Nanobody variants against an FHA domain

The target is an FHA domain-containing protein from Euteleostomi, and the surface the nanobody covers is made mostly of loops, with a little strand alongside. It is largely polar, mixing acidic, basic and amide side chains with a few hydrophobic ones.

Target sequence: MSVTSWFLVSSGGTRHRLPREMIFVGRDDCELMLQSRSVDKQHAVINYEAGTDEHKVKDLGSLNGTFVNDVRIQEQMYITLKLEDKLRFGYDILFICLADTITTDMKSSPVDSSSAKSHPMVKVLPP

Starting nanobody: EVQLVESGGGLVQPGGSLRLSCAASGFTFSPYRMSWVRQAPGKGLEWIGRIYPKGSADYNPSLKSLVTISRDNSKNTLYLQMNSLRAEDTATYYCATESGSLGYGGMGYWGQGTTVTVSS

Folding the sequences together gives this model.
Amino acid sequence: MSVTSWFLVSSGGTRHRLPREMIFVGRDDCELMLQSRSVDKQHAVINYEAGTDEHKVKDLGSLNGTFVNDVRIQEQMYITLKLEDKLRFGYDILFICLADTITTDMKSSPVDSSSAKSHPMVKVLPP
Amino acid sequence: EVQLVESGGGLVQPGGSLRLSCAASGFTFSPYRMSWVRQAPGKGLEWIGRIYPKGSADYNPSLKSLVTISRDNSKNTLYLQMNSLRAEDTATYYCATESGSLGYGGMGYWGQGTTVTVSS
Repeated sequence: MSVTSWFLVSSGGTRHRLPREMIFVGRDDCELMLQSRSVDKQHAVINYEAGTDEHKVKDLGSLNGTFVNDVRIQEQMYITLKLEDKLRFGYDILFICLADTITTDMKSSPVDSSSAKSHPMVKVLPP
Repeated sequence: EVQLVESGGGLVQPGGSLRLSCAASGFTFSPYRMSWVRQAPGKGLEWIGRIYPKGSADYNPSLKSLVTISRDNSKNTLYLQMNSLRAEDTATYYCATESGSLGYGGMGYWGQGTTVTVSS
């Protein structure tokens, strides 16, 4: 069985897993807490659509906006996030949307390999 | 049709308290940032505060100790609690949606207002 998890990856490489439920994004009382004065206290939501297995973002009328690939998204409208999308909140909080698939096979033994590794598709944006 | 309808205004004595309500309809209320704004007779608009979808609030510093904004998303209702009222708090009180795309202080939909008179 394969489980695909989505992540928001900051420029420093920190990975923030996106759960399969609605989360708030912002400076105050949010599941994804952002430390920037350019970000509203509750700036955006990221939700999950089970029918399509997609994550989507909605700006909540923030002052400084939410941006997908440098385009300010319309407030109160969901935009589906795609692999390698650049997601920015306000002026200075930037993420890359990445996914990592972990295969769980309850019927096979792990194969020990010195080169065994996860295969995250991580792209670090230059500052 | 988007509607915001304020209620709860009336005559109150100085030092008294009053809670105003704003009933929202015709749109999905819960994800909206909302504001209270007031206008005293013969004066300009004065921003009271805003409330975010999860209940965090920002207040006009000059009014912060006198007011509390809350919301009940299950009832599509916004509230303004006012305490220790003074004659200068006599005004028409409005609720409004906030829209960041309209710039700083930009308001979208407005209610018709409810009038509060503070007088002995």

Residues are numbered sequentially along each chain, rather than by an antibody scheme. The target site includes an acidic stretch (D28, D29, E31), the neighbouring D40, K41 and Q42, a loop segment from L60 to L63, the pair E75 and Q76, and F24 on a strand. Every edit is in the binder, and each variant is built from and compared with the best design so far, initially the starting nanobody. All structures and binding outcomes here come from computation, not experiment.

1. Problem: True or false: Y52L/K54F would boost the binder's predicted affinity. Solution: False; predicted affinity falls sharply. In the binder's CDR2, Y52 lies against target D40, K41 and Q42. Binder K54 forms a salt bridge with target E31, hydrogen-bonds to the D29 backbone and rests against F24 and Q42, while its own backbone bonds to Q42. Leucine removes an aromatic ring and phenylalanine a positive charge. Either loss could matter, but the variant cannot be placed reliably on the target.

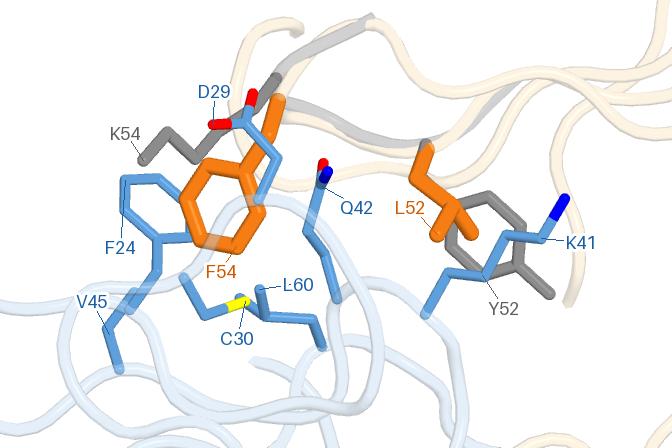
Y52L/K54F overlaid on the earlier pose near target F24, D29, K41 and Q42, with old side chains gray, new ones orange and target residues blue. Throughout, dashed lines are the polar contacts of just the one model drawn; the discussion ignores those that don't recur across predictions.

2. Problem: Please excuse the basic question, but what does P31L/K54H do to predicted affinity? Solution: It greatly reduces it. Binder P31, in CDR1, touches target Q76 and hydrogen-bonds to it through the backbone. Leucine adds bulk and flexibility there, while histidine replaces the lysine that pairs with target E31. No dependable binding mode emerges, and this pair alone cannot separate the two effects.

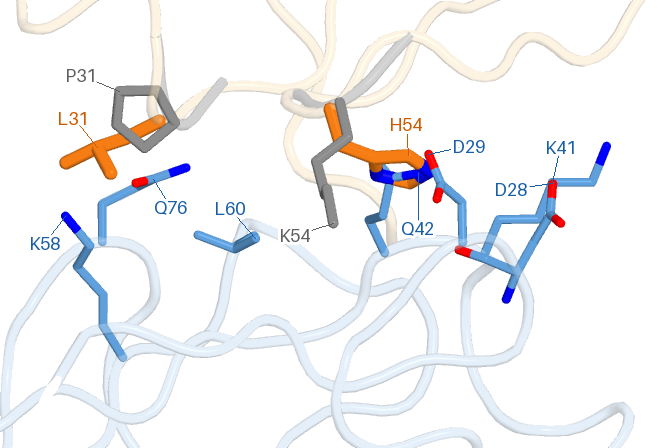
P31L/K54H overlaid on the earlier pose near target D29, Q42, L60 and Q76.

3. Problem: Does K54H alone strengthen or weaken the modelled complex? Solution: It weakens it severely. This edit is enough to leave the binder's placement uncertain, so the previous variant says little about P31L. Histidine is shorter than lysine and mostly uncharged at neutral pH, so it probably cannot maintain the links to target E31 and the D29 backbone.

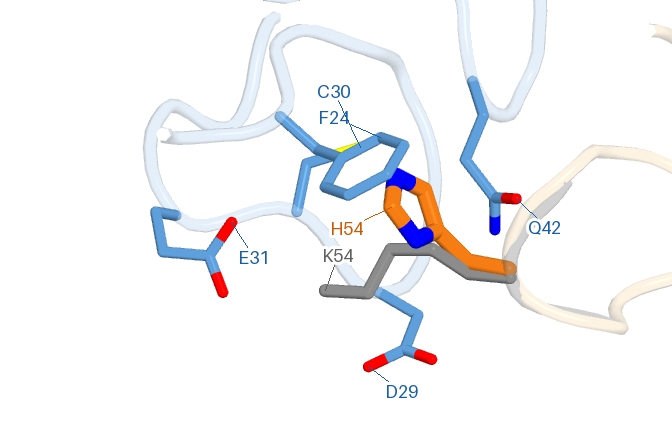
K54H overlaid on the earlier pose near target F24, D29, E31 and Q42.

4. Problem: True or false: K54M/S99H would raise computed affinity. Solution: False; computed affinity drops steeply. Binder S99, in CDR3, hydrogen-bonds to target E75, but the variant's model is too uncertain to show what histidine does there. Methionine at binder position 54 keeps much of lysine's length without its charged tip. That suggests length is insufficient, although neither edit is isolated.

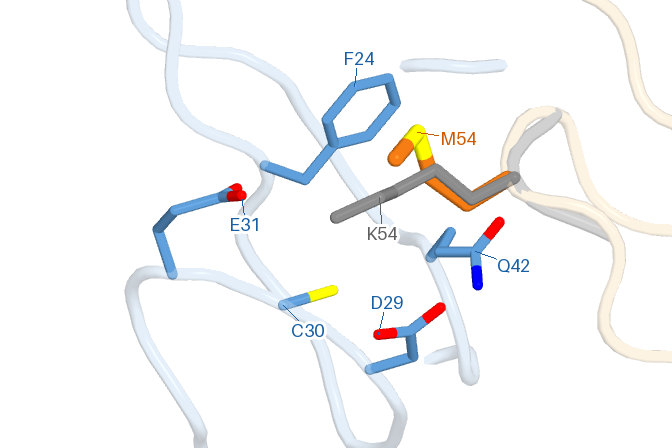
K54M overlaid on the earlier pose near target F24, D29, E31 and Q42.

5. Problem: What does R33Y/P53K do to expected affinity? Solution: It lowers it a great deal. Binder R33, in CDR1, forms a salt bridge with target D40 and a hydrogen bond to the G61 backbone. Binder P53 only grazes target F24, Q42 and L60. Tyrosine may fit poorly, or replacing a rigid proline with a long, charged lysine may disturb CDR2; there is no trustworthy arrangement to decide between them.

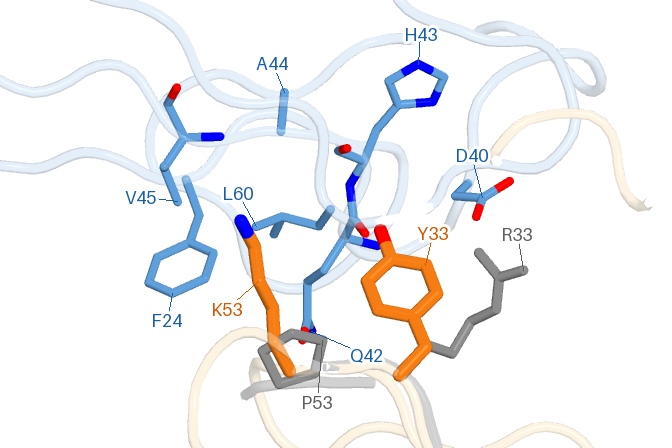
R33Y/P53K overlaid on the earlier pose near target F24, D40, Q42 and L60.

6. Problem: Does Y32H/A57T strengthen or weaken the predicted complex? Solution: It strengthens it, and both edits are carried forward. In CDR1, binder H32 rests against target Q76 as tyrosine does. In CDR2, binder T57 keeps alanine's backbone hydrogen bond to target K41. These unchanged contacts do not explain the gain, and neither edit can take the credit alone.

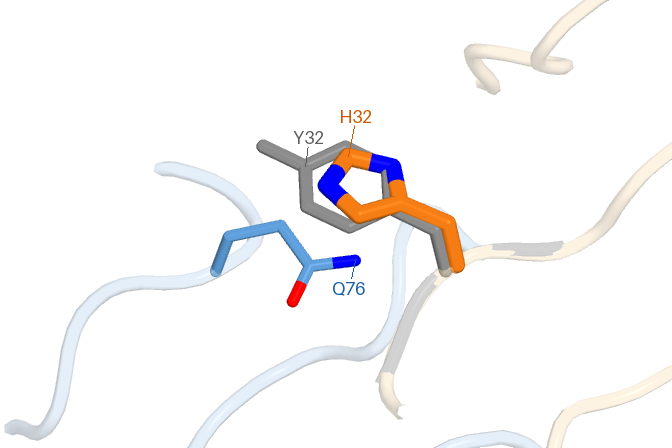
Y32H beside target Q76.

7. Problem: True or false: S56H would improve predicted affinity. Solution: False; the prediction is far weaker binding. Binder S56, in CDR2, hydrogen-bonds to target D28 and Q42 and sits against K41. With histidine, the model finds no convincing placement. A small hydroxyl probably fits among these polar groups where a ring cannot.

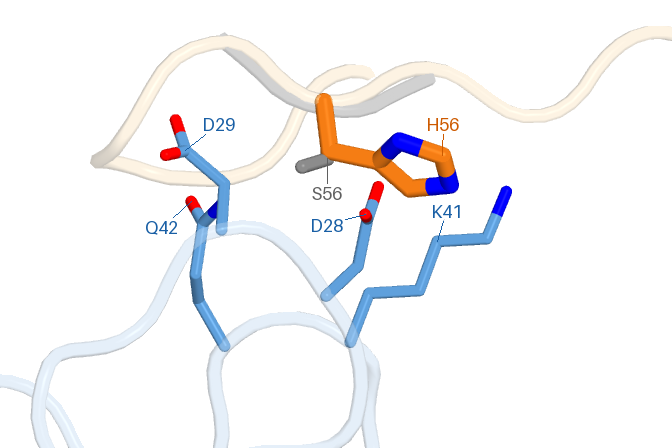
S56H overlaid on the earlier pose near target D28, K41 and Q42.

8. Problem: What does Y52L/S99N do to computed affinity? Solution: It cuts it heavily. Leucine replaces the binder ring lying across target D40, K41 and Q42, and asparagine replaces the hydroxyl bonded to target E75 with a longer amide. The new contacts are uncertain. Binder K54 is retained, so that lysine evidently cannot secure the interface by itself.

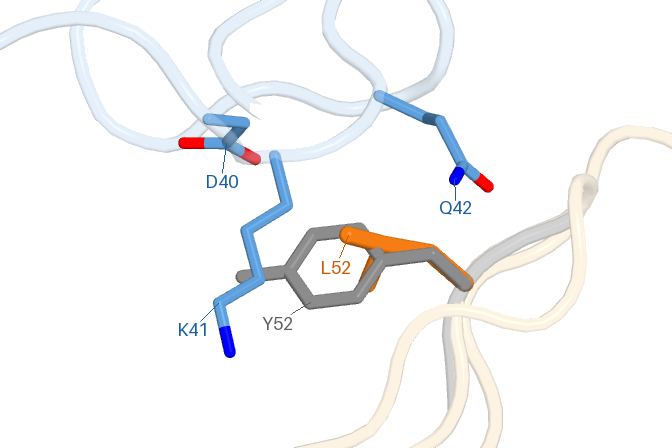
Y52L overlaid on the earlier pose near target D40, K41 and Q42.

9. Problem: With Y32H/A57T in place, does K54H strengthen or weaken the modelled complex? Solution: It again weakens it severely. The binder has no well-defined position, and the retained edits apparently offer no substitute for lysine's reach to target D29 and E31.

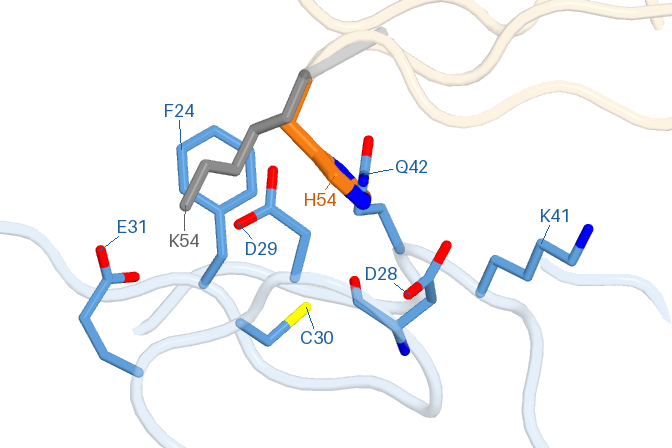
K54H overlaid on the earlier pose near target D28, D29, E31 and Q42.

10. Problem: True or false: Y52Q would boost expected affinity. Solution: False; expected affinity goes far down. Glutamine can hydrogen-bond, but lacks the broad, rigid face that tyrosine lays across target D40, K41 and Q42. This single edit leaves the docking unresolved, suggesting that the ring's packing matters.

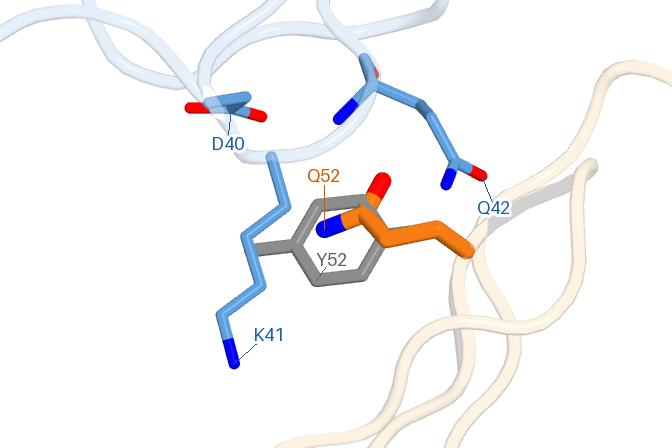
Y52Q overlaid on the earlier pose near target D40, K41 and Q42.

11. Problem: What does K54V do to predicted affinity? Solution: It reduces it drastically. No reliable complex is modelled. Valine's hydrocarbon might seem suited to target F24, but a short, branched, neutral side chain cannot pair with target E31 or donate a hydrogen bond to the D29 backbone, which is the likely cost.

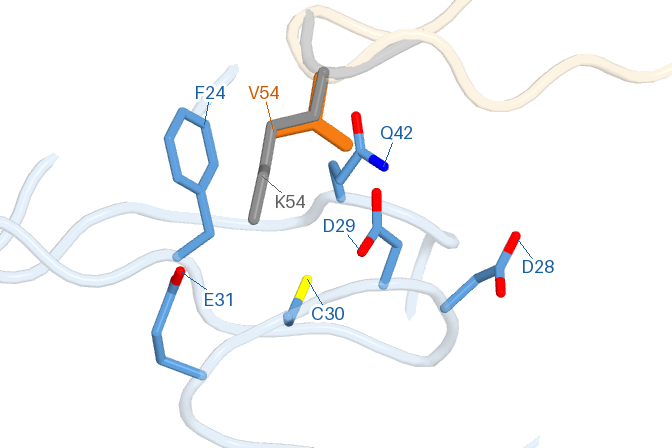
K54V overlaid on the earlier pose near target F24, D29, E31 and Q42.

12. Problem: Does P31S strengthen or weaken the computed complex? Solution: It strengthens it, and P31S joins Y32H/A57T in the best design so far. Binder S31 keeps the backbone hydrogen bond to target Q76 and trades proline's packing for a side-chain hydrogen bond to the same residue. A hydroxyl is a natural partner for glutamine, which plausibly explains the gain, though a freer backbone may also help.

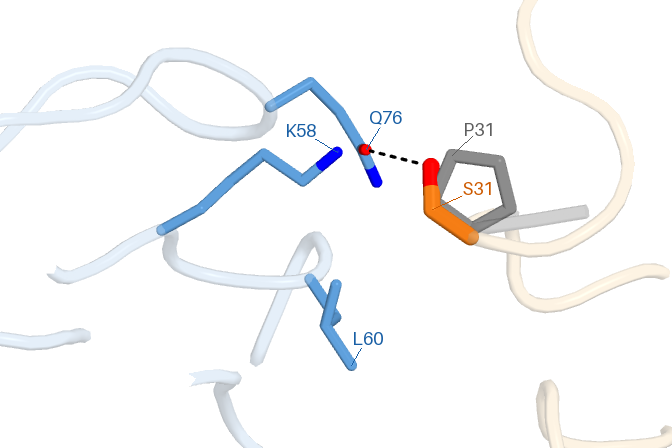
P31S near target K58, L60 and Q76.

13. Problem: True or false: Y52N would increase predicted affinity. Solution: False; predicted affinity falls a long way. The binder's orientation becomes doubtful. Asparagine is shorter still than glutamine and presumably cannot cover target D40, K41 and Q42. Like leucine and glutamine, it lacks tyrosine's aromatic surface.

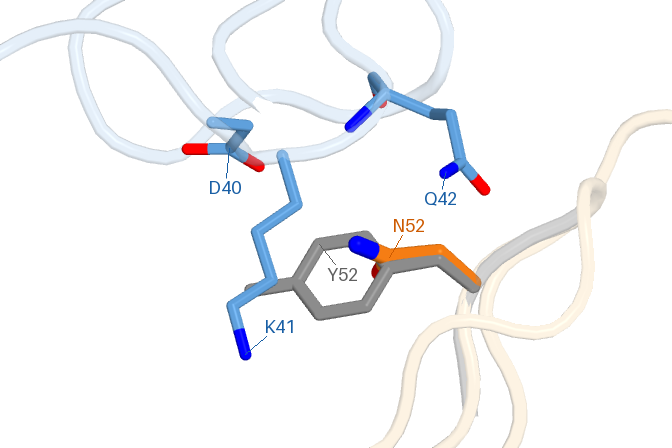
Y52N overlaid on the earlier pose near target D40, K41 and Q42.

14. Problem: What does G55E/S99Y do to modelled affinity? Solution: It reduces it. In CDR2, binder E55 only brushes target Q42, as glycine does. Binder Y99 leans on target E75 without serine's hydrogen bond, although the backbone of binder G100 gains one to E75. The cost may lie in the lost side-chain bond, or in replacing a flexible glycine with an acid near an acidic surface.

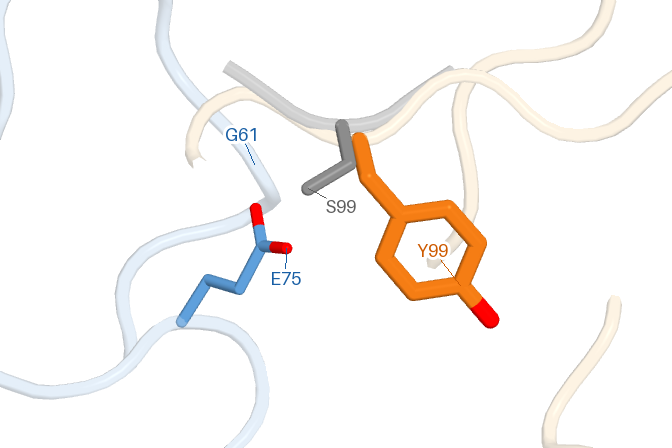
S99Y near target G61 and E75.

15. Problem: Does K54S strengthen or weaken the predicted complex? Solution: It weakens it greatly. Binder K54 lies along target F24, D29 and Q42 while pairing with E31, whereas the serine variant has no credible placement. Serine is polar but short and neutral, so hydrogen-bonding ability alone seems inadequate here.

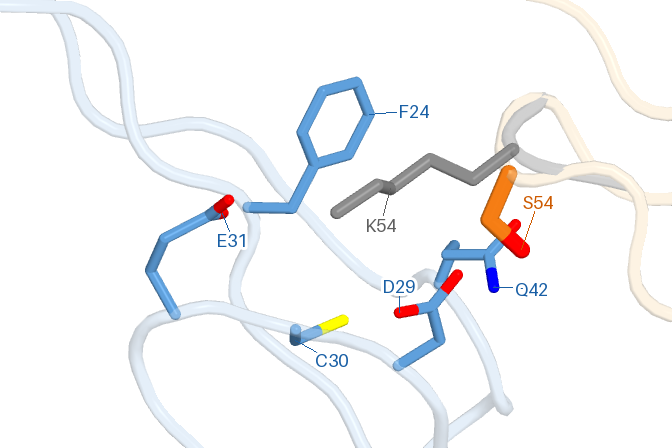
K54S overlaid on the earlier pose near target F24, D29, E31 and Q42.

16. Problem: True or false: R33N/S99H would boost computed affinity. Solution: True; computed affinity goes up, and both edits are carried forward. Binder N33 gives up arginine's salt bridge to target D40 and hydrogen bond to G61, and only skims that surface. Binder H99 keeps a hydrogen bond to target E75 and adds packing against it, while binder P53 settles against target L60. The added packing may outweigh the lost polar contacts, but the credit belongs to the pair.

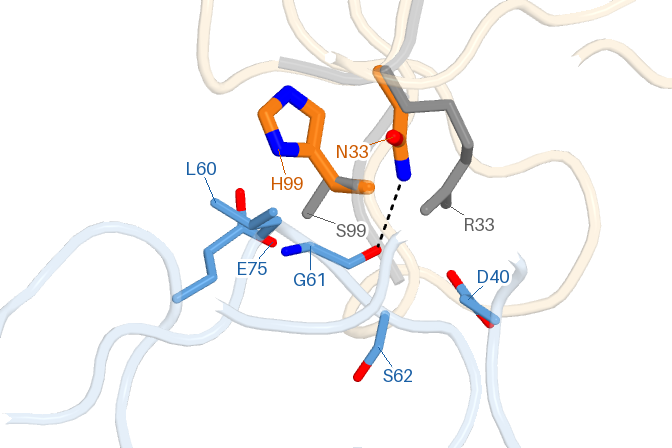
R33N/S99H near target D40, L60, G61 and E75.

17. Problem: What does S31H/H99R do to expected affinity? Solution: It lowers it. Binder H31 keeps the backbone bond to target Q76 but loses the side-chain one, instead touching target F24, V45, K58 and L60 and hydrogen-bonding to K58. Binder R99 touches target E75 with neither a hydrogen bond nor a salt bridge, despite their opposite charges. Binder Y52 loses its packing against target D40 and Q42, and binder P53 shifts from target L60 to Q42. The new CDR1 contacts apparently fail to repay the losses elsewhere.

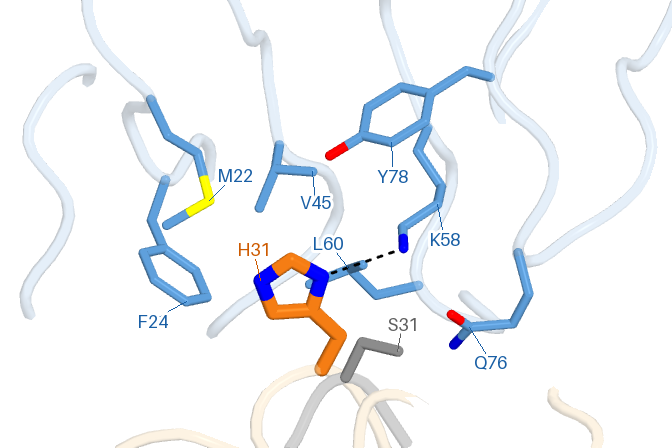
S31H near target F24, V45, K58, L60 and Q76.

18. Problem: Does K54F/H99S strengthen or weaken the modelled complex? Solution: It weakens it sharply. Phenylalanine cannot form lysine's salt bridge to target E31, and serine removes the ring resting on target E75. The resulting geometry is uncertain. Earlier designs dock with binder S99, so K54F is the likelier cause, though it is not isolated.

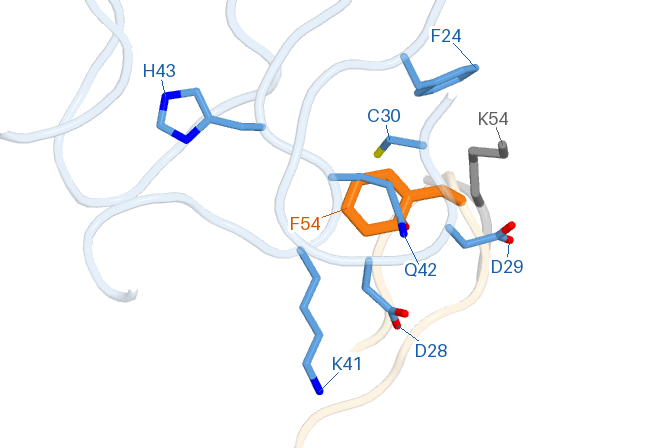
K54F overlaid on the earlier pose near target F24, D29, K41 and Q42.

The best design overall is variant 16, which carries P31S/Y32H/R33N/A57T/S99H. Its predicted binding is far better than that of the starting nanobody, and its interface is modelled with confidence.

Final sequence: EVQLVESGGGLVQPGGSLRLSCAASGFTFSSHNMSWVRQAPGKGLEWIGRIYPKGSTDYNPSLKSLVTISRDNSKNTLYLQMNSLRAEDTATYYCATEHGSLGYGGMGYWGQGTTVTVSS

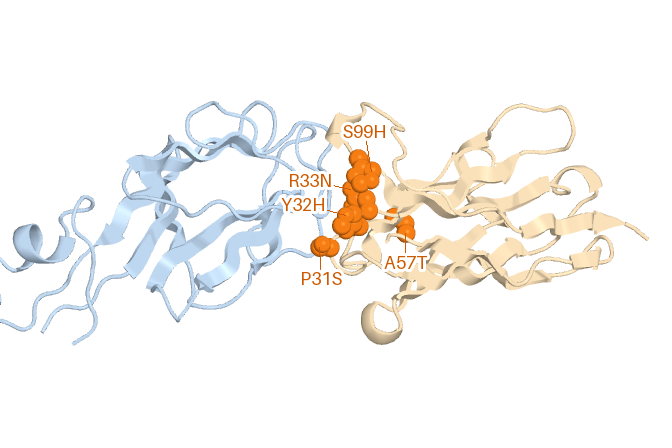
The whole final complex, with the target pale blue, the binder pale orange and side chains that differ from the start as orange spheres.

The predictions favor a binder anchored by CDR2. Position 54 wants lysine's long, positive side chain, reaching target E31 and the D29 backbone. Position 52 wants tyrosine's ring across target D40, K41 and Q42, and position 56 a small hydroxyl for target D28 and Q42. Binder D58 also pairs with target K41, and binder G100, S101 and Y104 meet target G61, E75 and L63 respectively, though no variant tests these positions.

Around that anchor, the predictions favor modest polar side chains: binder S31 bonding to target Q76 and, as pairs, binder H32 with T57 and N33 with H99, the last both bonding to and resting on target E75. They disfavor neutral replacements at binder position 54, loss of the ring at 52 and bulk at 56. More tentatively, since the evidence comes from paired edits, they disfavor large residues at 99 that touch target E75 without hydrogen-bonding to it.